Substitutions in a minibinder against a Xanthocytophaga response regulator

The target is a response regulator from Xanthocytophaga, or possibly one domain of it. Its site spans helices and loops and includes a cluster of aspartates, a stretch of polar loop residues and a partly hydrophobic patch around a tryptophan.

Target sequence: MSINIGKRFLIVDDDSDDRELFKEALTAVEPEVVLYSAANGQTAIEKLASQAIDQPDIIFLDLNMPVMNGWDCLNQLKSLQEYKNIPVIIHTTSSHTQDKKLAKERGAICLFTKPDDFKRLKAILEIVVEKMNKKAVDSICEAVYKYLQLI

Starting binder, 81 residues: SEEEIEITEMNIASLEHNIAAVEGQIVRVKAEADRLPEGSPERQEKLKLYYRLVRKLARYRVYLAQARALLAQLRREAAAQ

The two are predicted to dock like this:
Amino acid sequence: MSINIGKRFLIVDDDSDDRELFKEALTAVEPEVVLYSAANGQTAIEKLASQAIDQPDIIFLDLNMPVMNGWDCLNQLKSLQEYKNIPVIIHTTSSHTQDKKLAKERGAICLFTKPDDFKRLKAILEIVVEKMNKKAVDSICEAVYKYLQLI
Amino acid sequence: SEEEIEITEMNIASLEHNIAAVEGQIVRVKAEADRLPEGSPERQEKLKLYYRLVRKLARYRVYLAQARALLAQLRREAAAQ
Repeated sequence: MSINIGKRFLIVDDDSDDRELFKEALTAVEPEVVLYSAANGQTAIEKLASQAIDQPDIIFLDLNMPVMNGWDCLNQLKSLQEYKNIPVIIHTTSSHTQDKKLAKERGAICLFTKPDDFKRLKAILEIVVEKMNKKAVDSICEAVYKYLQLI
Repeated sequence: SEEEIEITEMNIASLEHNIAAVEGQIVRVKAEADRLPEGSPERQEKLKLYYRLVRKLARYRVYLAQARALLAQLRREAAAQ
């Protein structure tokens, strides 16, 4: 029996402007959301390990961060039994073709670029939330890329 | 370790790509702002984005320098065994 009071998201990103835009867009899509944040990978791991936050249902992870970069953070999350099954989406300023392949090989469910406007960010998060609600997390990546190809 | 070298190489590649992307965004956003009326709310919003991108570029350049220094250190350590 699940009383769904909201999905739990963790955003790991050193850019406070990007974190705020993400929060605004996510809250507009899902007002019941619980959004946790960390400014780098080390802080994210520490918050999870110390139980300062509840375990998220999905993690959005930036690559270019100080202290612990996103690749290192992804590797650590996937090496730890407690966290390896949490879906991770790499959400970065831009993507190199090799980064998309590497992200999947390293256990992320997707890598896509941060959209350059609020409407597109909101639309992407609508897709993510819809797929999470349908227990179809594995379909998120295909659905987001399909949307990106149309715009 | 060899894993640390690989992770750092991946980080450098991502940073180089993202720096180039942000440089292009800065040029585009500045051009868009320049086409808008001086003092308009729309121009002010574009200029806010422009300065945000400039700050991001500066951070990424620092991160790239740090990552390159770390990679050089890791390679020296691996060579020394």

All structures, and all effects of substitutions on binding, come from computation rather than experiment.

The starting binder meets the target with two helices. On the first, Ile7 and Met10 rest against target Trp71, Glu6 pairs with target Arg106, and Ser14 and Asn18 form hydrogen bonds. On the second, Arg55, Lys56 and Arg59 form salt bridges within the target's cluster of Asp14, Asp15, Asp17 and Asp18, while Tyr60 and Tyr63 lie against target Asn64. Each step modifies the working design, the best so far, and is compared with it.

Step 1 changes glutamate 3 to arginine, leucine 15 to arginine, arginine 28 to glutamate and arginine 52 to asparagine, and is predicted to leave binding about the same. The binder adopts a different pose. Position 3 loses its hydrogen bond to target Asn75, Arg15 pairs with target Glu24 where leucine touched Asn64, and Asn52 bonds to target Thr93 where arginine touched Asp17. Position 28 has no lasting contact either way. Gains may offset losses, and the starting design is retained.

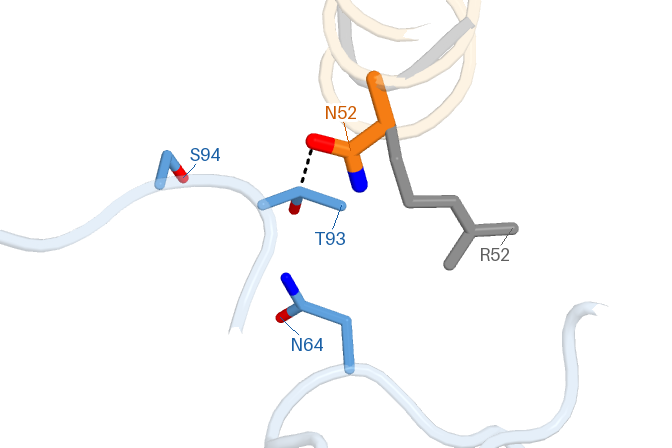
Arginine 52 to asparagine near target Asn64, Thr93 and Ser94, with the old binder laid onto the new pose, the old side chain gray, the new one orange and target residues blue. In every panel, a dashed line is a polar contact in that particular model; the text goes by what most predictions agree on, which may be fewer bonds.

In step 2, leucine 53 to tyrosine is predicted to boost binding. The leucine, on the second helix, has no consistent partner, whereas the longer, hydroxyl-bearing tyrosine forms a hydrogen bond to target Asp116. Nearby, binder Leu49 meets the same aspartate, Arg52 gains a salt bridge to target Asp18, and Lys56 settles against target Thr93. This suggests a closer fit along the helix, and Tyr53 is kept.

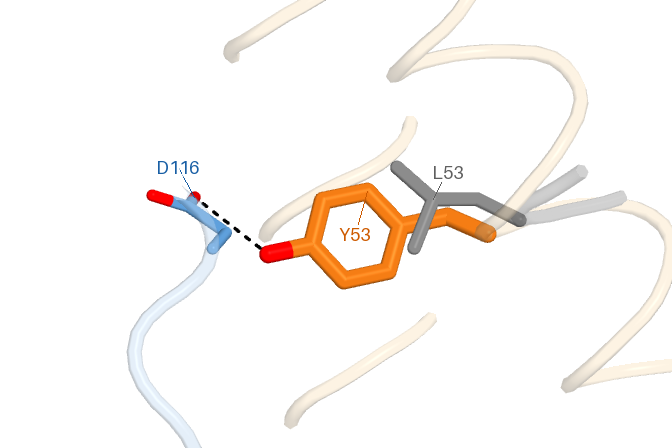
Leucine 53 to tyrosine, with target Asp116.

Step 3, lysine 56 to valine, is expected to reduce affinity sharply. The lysine forms salt bridges with target Asp15 and Asp18, despite the like charge of target Lys114 nearby. The variant cannot be placed reliably on the target, so its contacts are unknown. A short, uncharged side chain presumably cannot replace those ionic interactions, and the lysine stays.

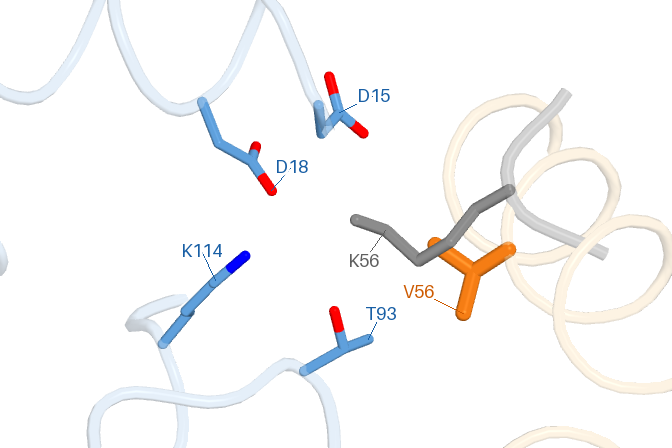
Lysine 56 to valine, with target Asp15, Asp18, Thr93 and Lys114.

Changing asparagine 11 to aspartate in step 4 is expected to enhance affinity. The asparagine, on the first helix, simply leans on target Asn69. Aspartate preserves that contact and adds hydrogen bonds to target Asn64 and Asn69, although binder His17 loses touch with target Ser94. A carboxylate is a strong acceptor of nearly the same size, which probably suits these loop amides. Asp11 joins the working design.

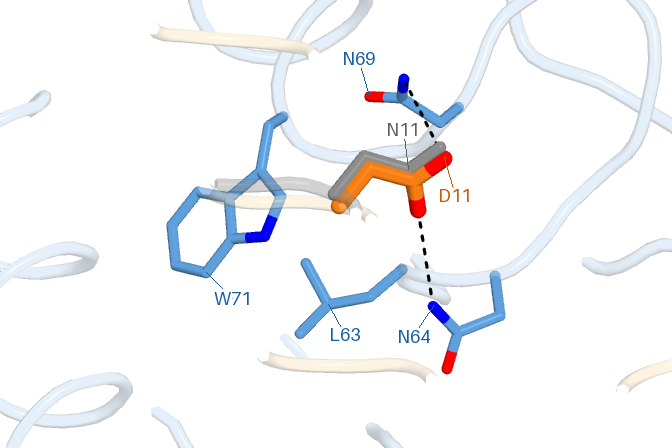
Asparagine 11 to aspartate, with target Leu63, Asn64, Asn69 and Trp71.

Step 5 combines alanine 13 to serine with leucine 15 to histidine and is predicted to diminish binding greatly. Ser13 gains a hydrogen bond to target His96, binder Asn18 gains one to target Ser94, and His15 touches target Asn64 as leucine did. Earlier in the helix, however, binder Glu6, Ile7 and Met10 lose their respective contacts with target Arg106, Asp72 and Trp71. These losses may outweigh the new bonds, but neither substitution can be blamed individually. Both are discarded.

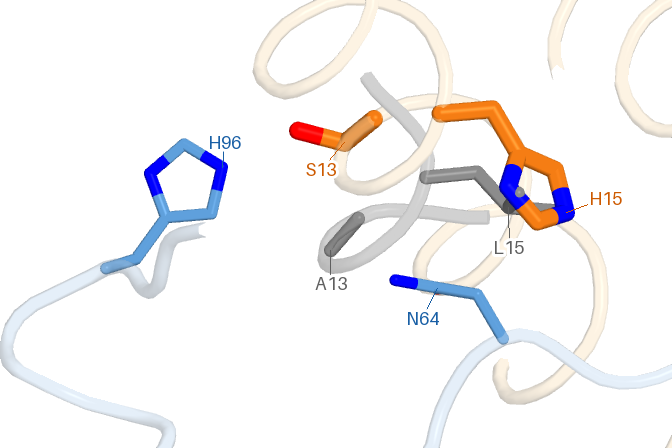
Leucine 15 to histidine and alanine 13 to serine, with target Asn64 and His96.

Step 6 changes serine 14 to phenylalanine, histidine 17 to arginine, asparagine 18 to glutamine and tyrosine 60 to phenylalanine, a set expected to reduce affinity markedly. Phe14 lies against target Leu63 and Asp99 but lacks serine's hydrogen bonds to Trp71 and Asp99. Gln18 gives up bonds to target Asn64 and Thr92, and Phe60 the bond to target Thr93. Arg17 adds a salt bridge to target Asp99, while binder Glu6 and Ile7 lose their partners. The depleted hydrogen bonding and the bulk at position 14 are plausible causes, and the set is dropped.

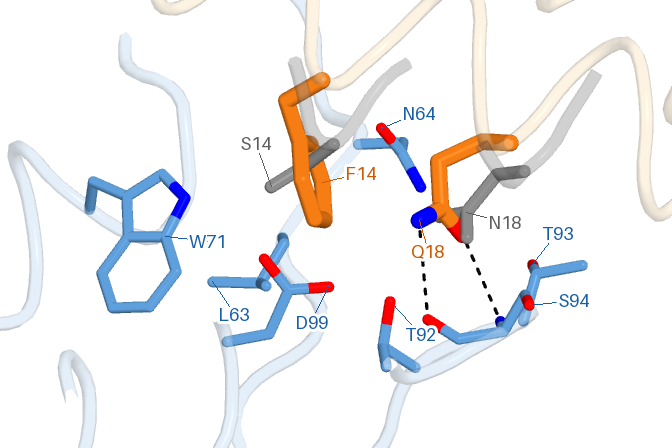
Asparagine 18 to glutamine and serine 14 to phenylalanine, with target Leu63, Asn64, Trp71, Thr92, Ser94 and Asp99.

In step 7, histidine 17 to arginine together with asparagine 18 to serine is predicted to boost binding. Arg17 remains against target His96 and adds a hydrogen bond to Gln98 and a salt bridge to Asp99. The smaller Ser18 still bonds to target Asn64 and touches Thr93, but no longer reaches Thr92 or the Ser94 backbone. Binder Asp11 also loses its bond to target Asn64. Arginine's reach and charge may pay off when the neighboring positions stay small and polar, although neither substitution is tested alone. Both are carried forward.

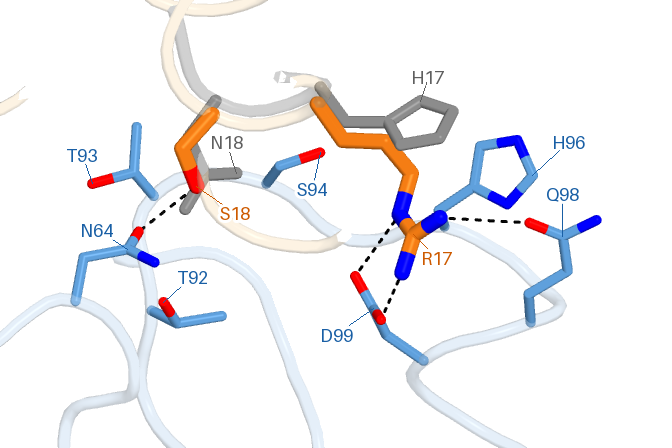
Asparagine 18 to serine and histidine 17 to arginine, with target Asn64, Thr93, His96, Gln98 and Asp99.

Affinity is expected to hold steady in step 8, serine 14 to threonine. Threonine keeps the hydrogen bond to target Trp71 and, with an extra methyl group, touches target Leu63, but the bond to target Asp99 disappears. The exchange appears even, and the working design keeps serine.

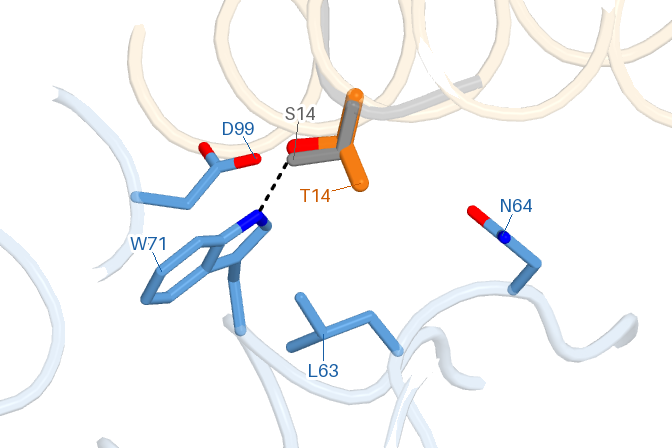
Serine 14 to threonine, with target Leu63, Asn64, Trp71 and Asp99.

Step 9, glutamate 3 to threonine with methionine 10 to arginine, is predicted to diminish binding severely. Thr3 loses the hydrogen bond to target Asn75. Methionine lies among target Trp71, Leu102 and Arg106, whereas arginine retains only Leu102 and brings a positive charge close to Arg106. Binder Ile7 also disengages, Glu2 replaces Glu6 opposite target Arg106, and Ser14 gains a bond to target Asn64. Charge repulsion and lost hydrophobic contact are likely contributors, though position 3 may share responsibility. Neither substitution is kept.

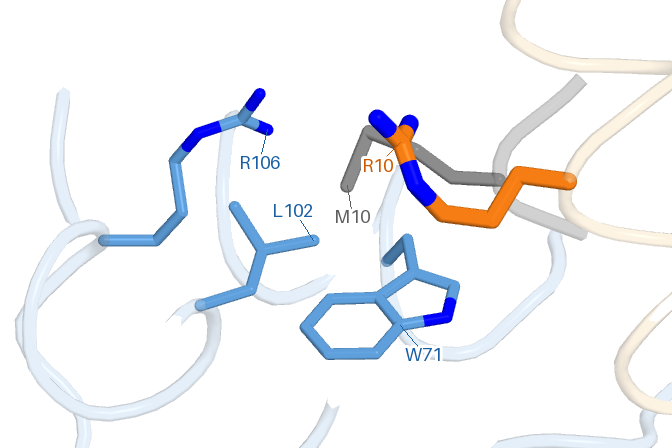
Methionine 10 to arginine, with target Trp71, Leu102 and Arg106.

Step 10 pairs serine 14 to threonine with lysine 56 to arginine and is predicted to preserve binding. Here Thr14 touches target Leu63 while bonding to both Trp71 and Asp99. Arg56 keeps the salt bridge to target Asp18, loses that to Asp15 and remains near Lys114, and binder Arg52 loses a salt bridge to target Asp17. The effects may cancel, and the working design is unchanged.

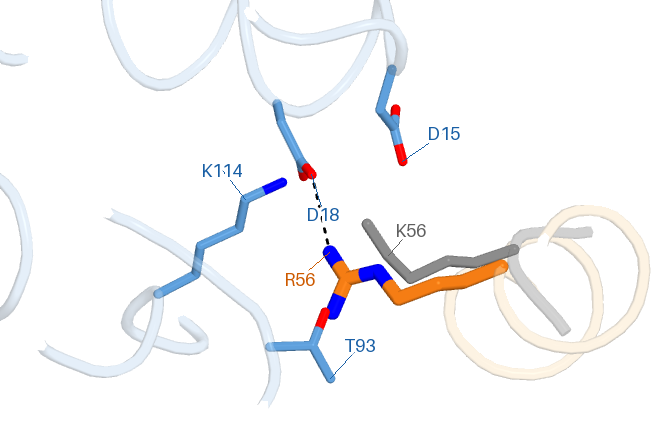
Lysine 56 to arginine, with target Asp15, Asp18, Thr93 and Lys114.

Step 11 changes serine 14 to threonine, glutamine 44 to glutamate, lysine 56 to arginine and alanine 58 to aspartate, and is expected to enhance affinity. Thr14 keeps serine's hydrogen bonds and nestles against target Leu63 and Asp99, while Arg56 again pairs with target Asp18 but not Asp15. Comparison with step 10 points to a role for Glu44, Asp58 or both, yet neither second-helix residue consistently touches the target, so the contacts do not explain the gain. All four substitutions enter the working design.

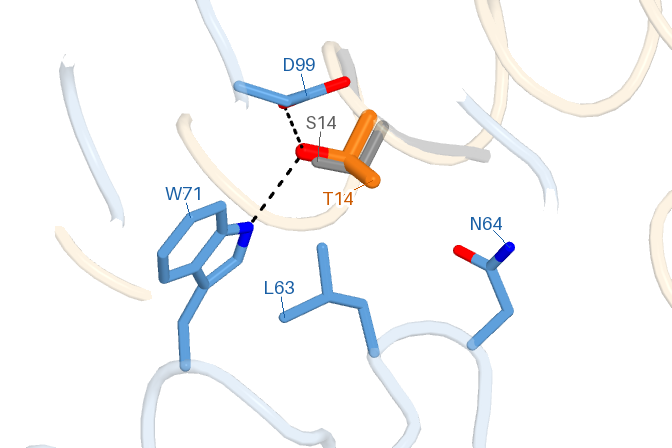
Serine 14 to threonine, with target Leu63, Asn64, Trp71 and Asp99.

In step 12, glutamate 4 to lysine is expected to leave affinity much as it is. The glutamate has no regular partner, and the lysine forms a salt bridge with target Asp72. An ion pair near the end of the helix may be too exposed to water to add much, and it is not adopted.

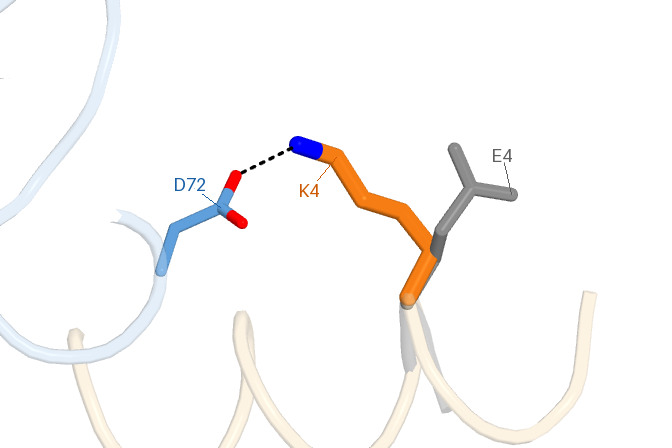
Glutamate 4 to lysine, with target Asp72.

Step 13 combines glutamate 4 to lysine with glutamine 73 to arginine, with no appreciable change predicted in binding. Neither position engages the target before or after, which suggests that the Lys4 salt bridge of step 12 is marginal. Both substitutions are set aside.

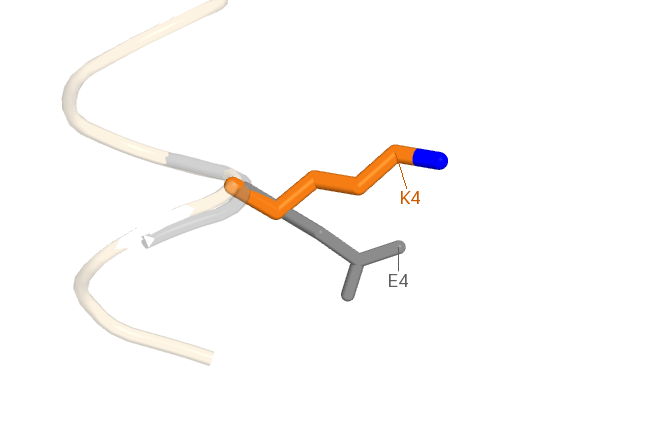
Glutamate 4 to lysine, with no target residue close enough to draw.

Glutamine 25 to asparagine, in step 14, is predicted to maintain binding. Neither amide on the first helix holds a contact with the target. Binder Leu49 comes against target Asp116 without evident benefit, and glutamine stays.

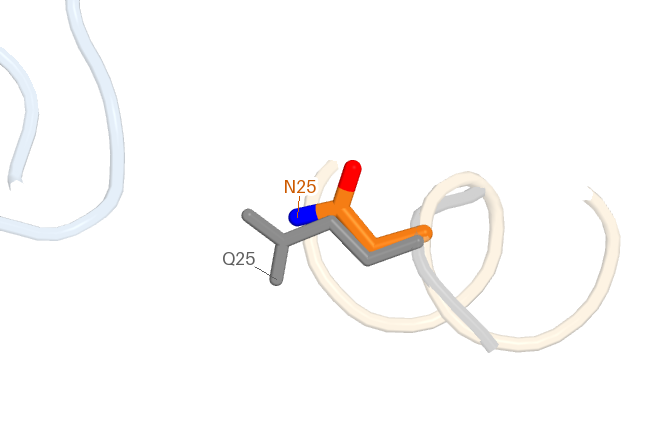
Glutamine 25 to asparagine, with no target residue in range.

Step 15, alanine 72 to valine, is expected to have little effect on affinity. This position, late in the second helix, lies away from the target, so the added hydrophobic bulk presumably has nothing there to cover. Alanine is retained.

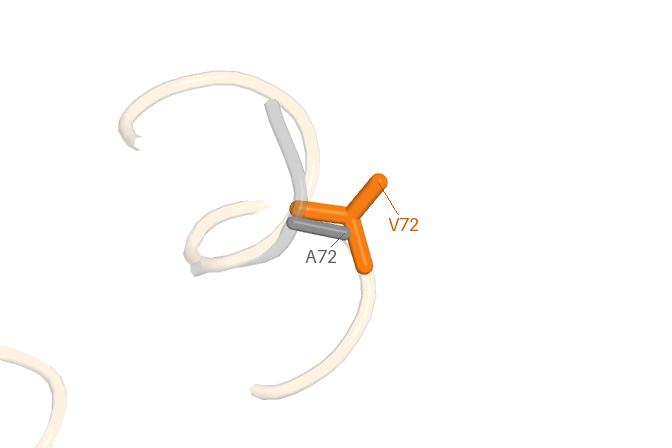
Alanine 72 to valine, with no target residue nearby.

In step 16, arginine 17 to tryptophan with arginine 59 to glutamate is predicted to diminish binding drastically. In the working design, Arg17 pairs with target Asp99, and Arg59 with target Asp14 and Asp15. No dependable bound arrangement emerges for the variant. Tryptophan replaces a charge with a bulky ring, and glutamate would face like charges, so either could be harmful. Both arginines remain.

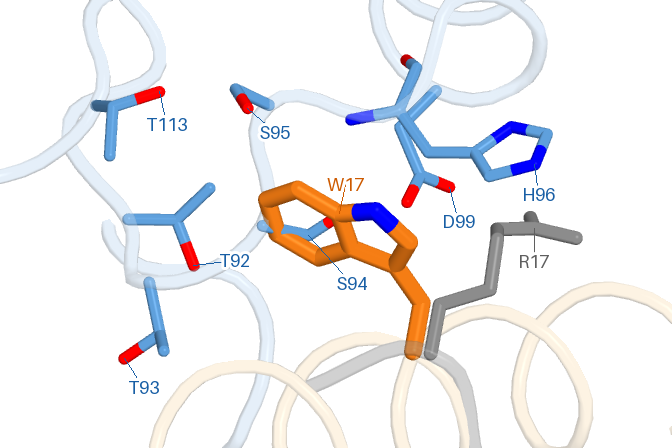
Arginine 17 to tryptophan, with the variant laid onto the earlier design's pose near target Ser94, Ser95, His96 and Asp99.

Step 17 changes glutamate 3 to histidine, arginine 59 to histidine, tyrosine 60 to asparagine and tyrosine 63 to isoleucine, and is expected to reduce affinity substantially. His3 only grazes target Asn75. His59 offers a hydrogen bond to target Asp14 in place of salt bridges, and Asn60 scarcely reaches target Asn64 and Thr93. Ile63 still touches target Met65 and Pro66 but loses Asp14 and Asn64. Elsewhere, binder Leu49 and Arg56 gain contacts, while Asp11 and Ser18 lose some. The shorter side chains probably cannot span the gap to the target's loops, though their separate effects are unresolved. None is kept.

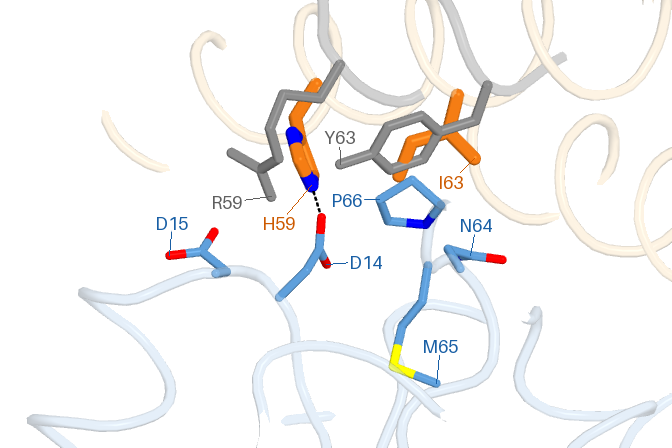
Tyrosine 63 to isoleucine and arginine 59 to histidine, with target Asp14, Asp15, Asn64, Met65 and Pro66.

Binding is predicted to stay about level in step 18, alanine 65 to valine. Although close in sequence to binder Tyr63, neither residue engages the target, probably because this side of the helix faces away. Valine is not adopted.

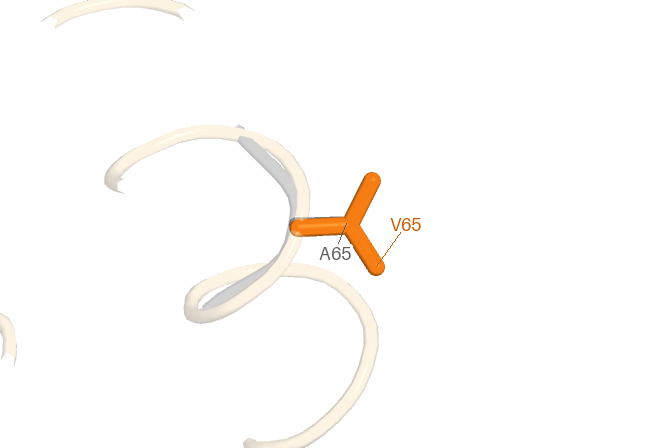
Alanine 65 to valine, with no target residue close enough to show.

Step 19, arginine 35 to alanine, is expected to preserve affinity. The position lies at the far end of the first helix and makes no persistent target contact in either form, so its charge appears dispensable. The working design is unchanged.

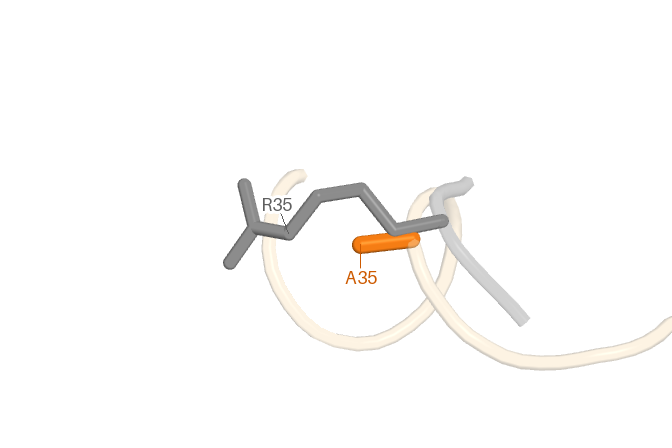
Arginine 35 to alanine, with no target residue in range.

The best design overall comes from step 11 and is predicted to bind far better than the start. It carries Asp11, Thr14, Arg17, Ser18, Glu44, Tyr53, Arg56 and Asp58. In its confidently modelled interface, target Asp116 pairs with binder Arg28, and the Tyr53 hydrogen bond of step 2 is no longer evident.

Final sequence: SEEEIEITEMDIATLERSIAAVEGQIVRVKAEADRLPEGSPEREEKLKLYYRYVRRLDRYRVYLAQARALLAQLRREAAAQ

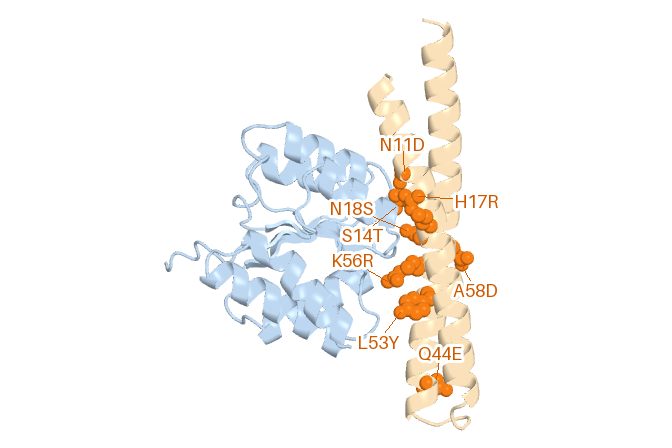
The whole final complex, with the target pale blue, the binder pale orange and side chains that differ from the start as orange spheres.

On the binder's second helix, the predictions favor long, positive side chains at positions 52, 55, 56 and 59, facing the target's aspartate cluster, with lysine or arginine acceptable at 56. They favor tyrosines at 60 and 63, which lie against the loop around target Asn64 and bond to target Thr93 and Asp14, and tyrosine over leucine at 53. On the first helix, they favor hydrophobic Ile7 and Met10 against target Trp71, glutamate at 6 opposite target Arg106, aspartate at 11 beside target Asn69, small hydroxyl-bearing residues at 14 and 18, and arginine at 17 near target Asp99.

The predictions disfavor valine at binder position 56. On evidence from combined substitutions only, they also disfavor arginine at 10, large aromatics at 14 or 17, serine at 13 with histidine at 15, loss of the positive charge at 59 and shorter residues at 60 and 63. Single substitutions at the edge of the interface or beyond it, at binder positions 4, 25, 35, 65 and 72, are predicted to make little difference.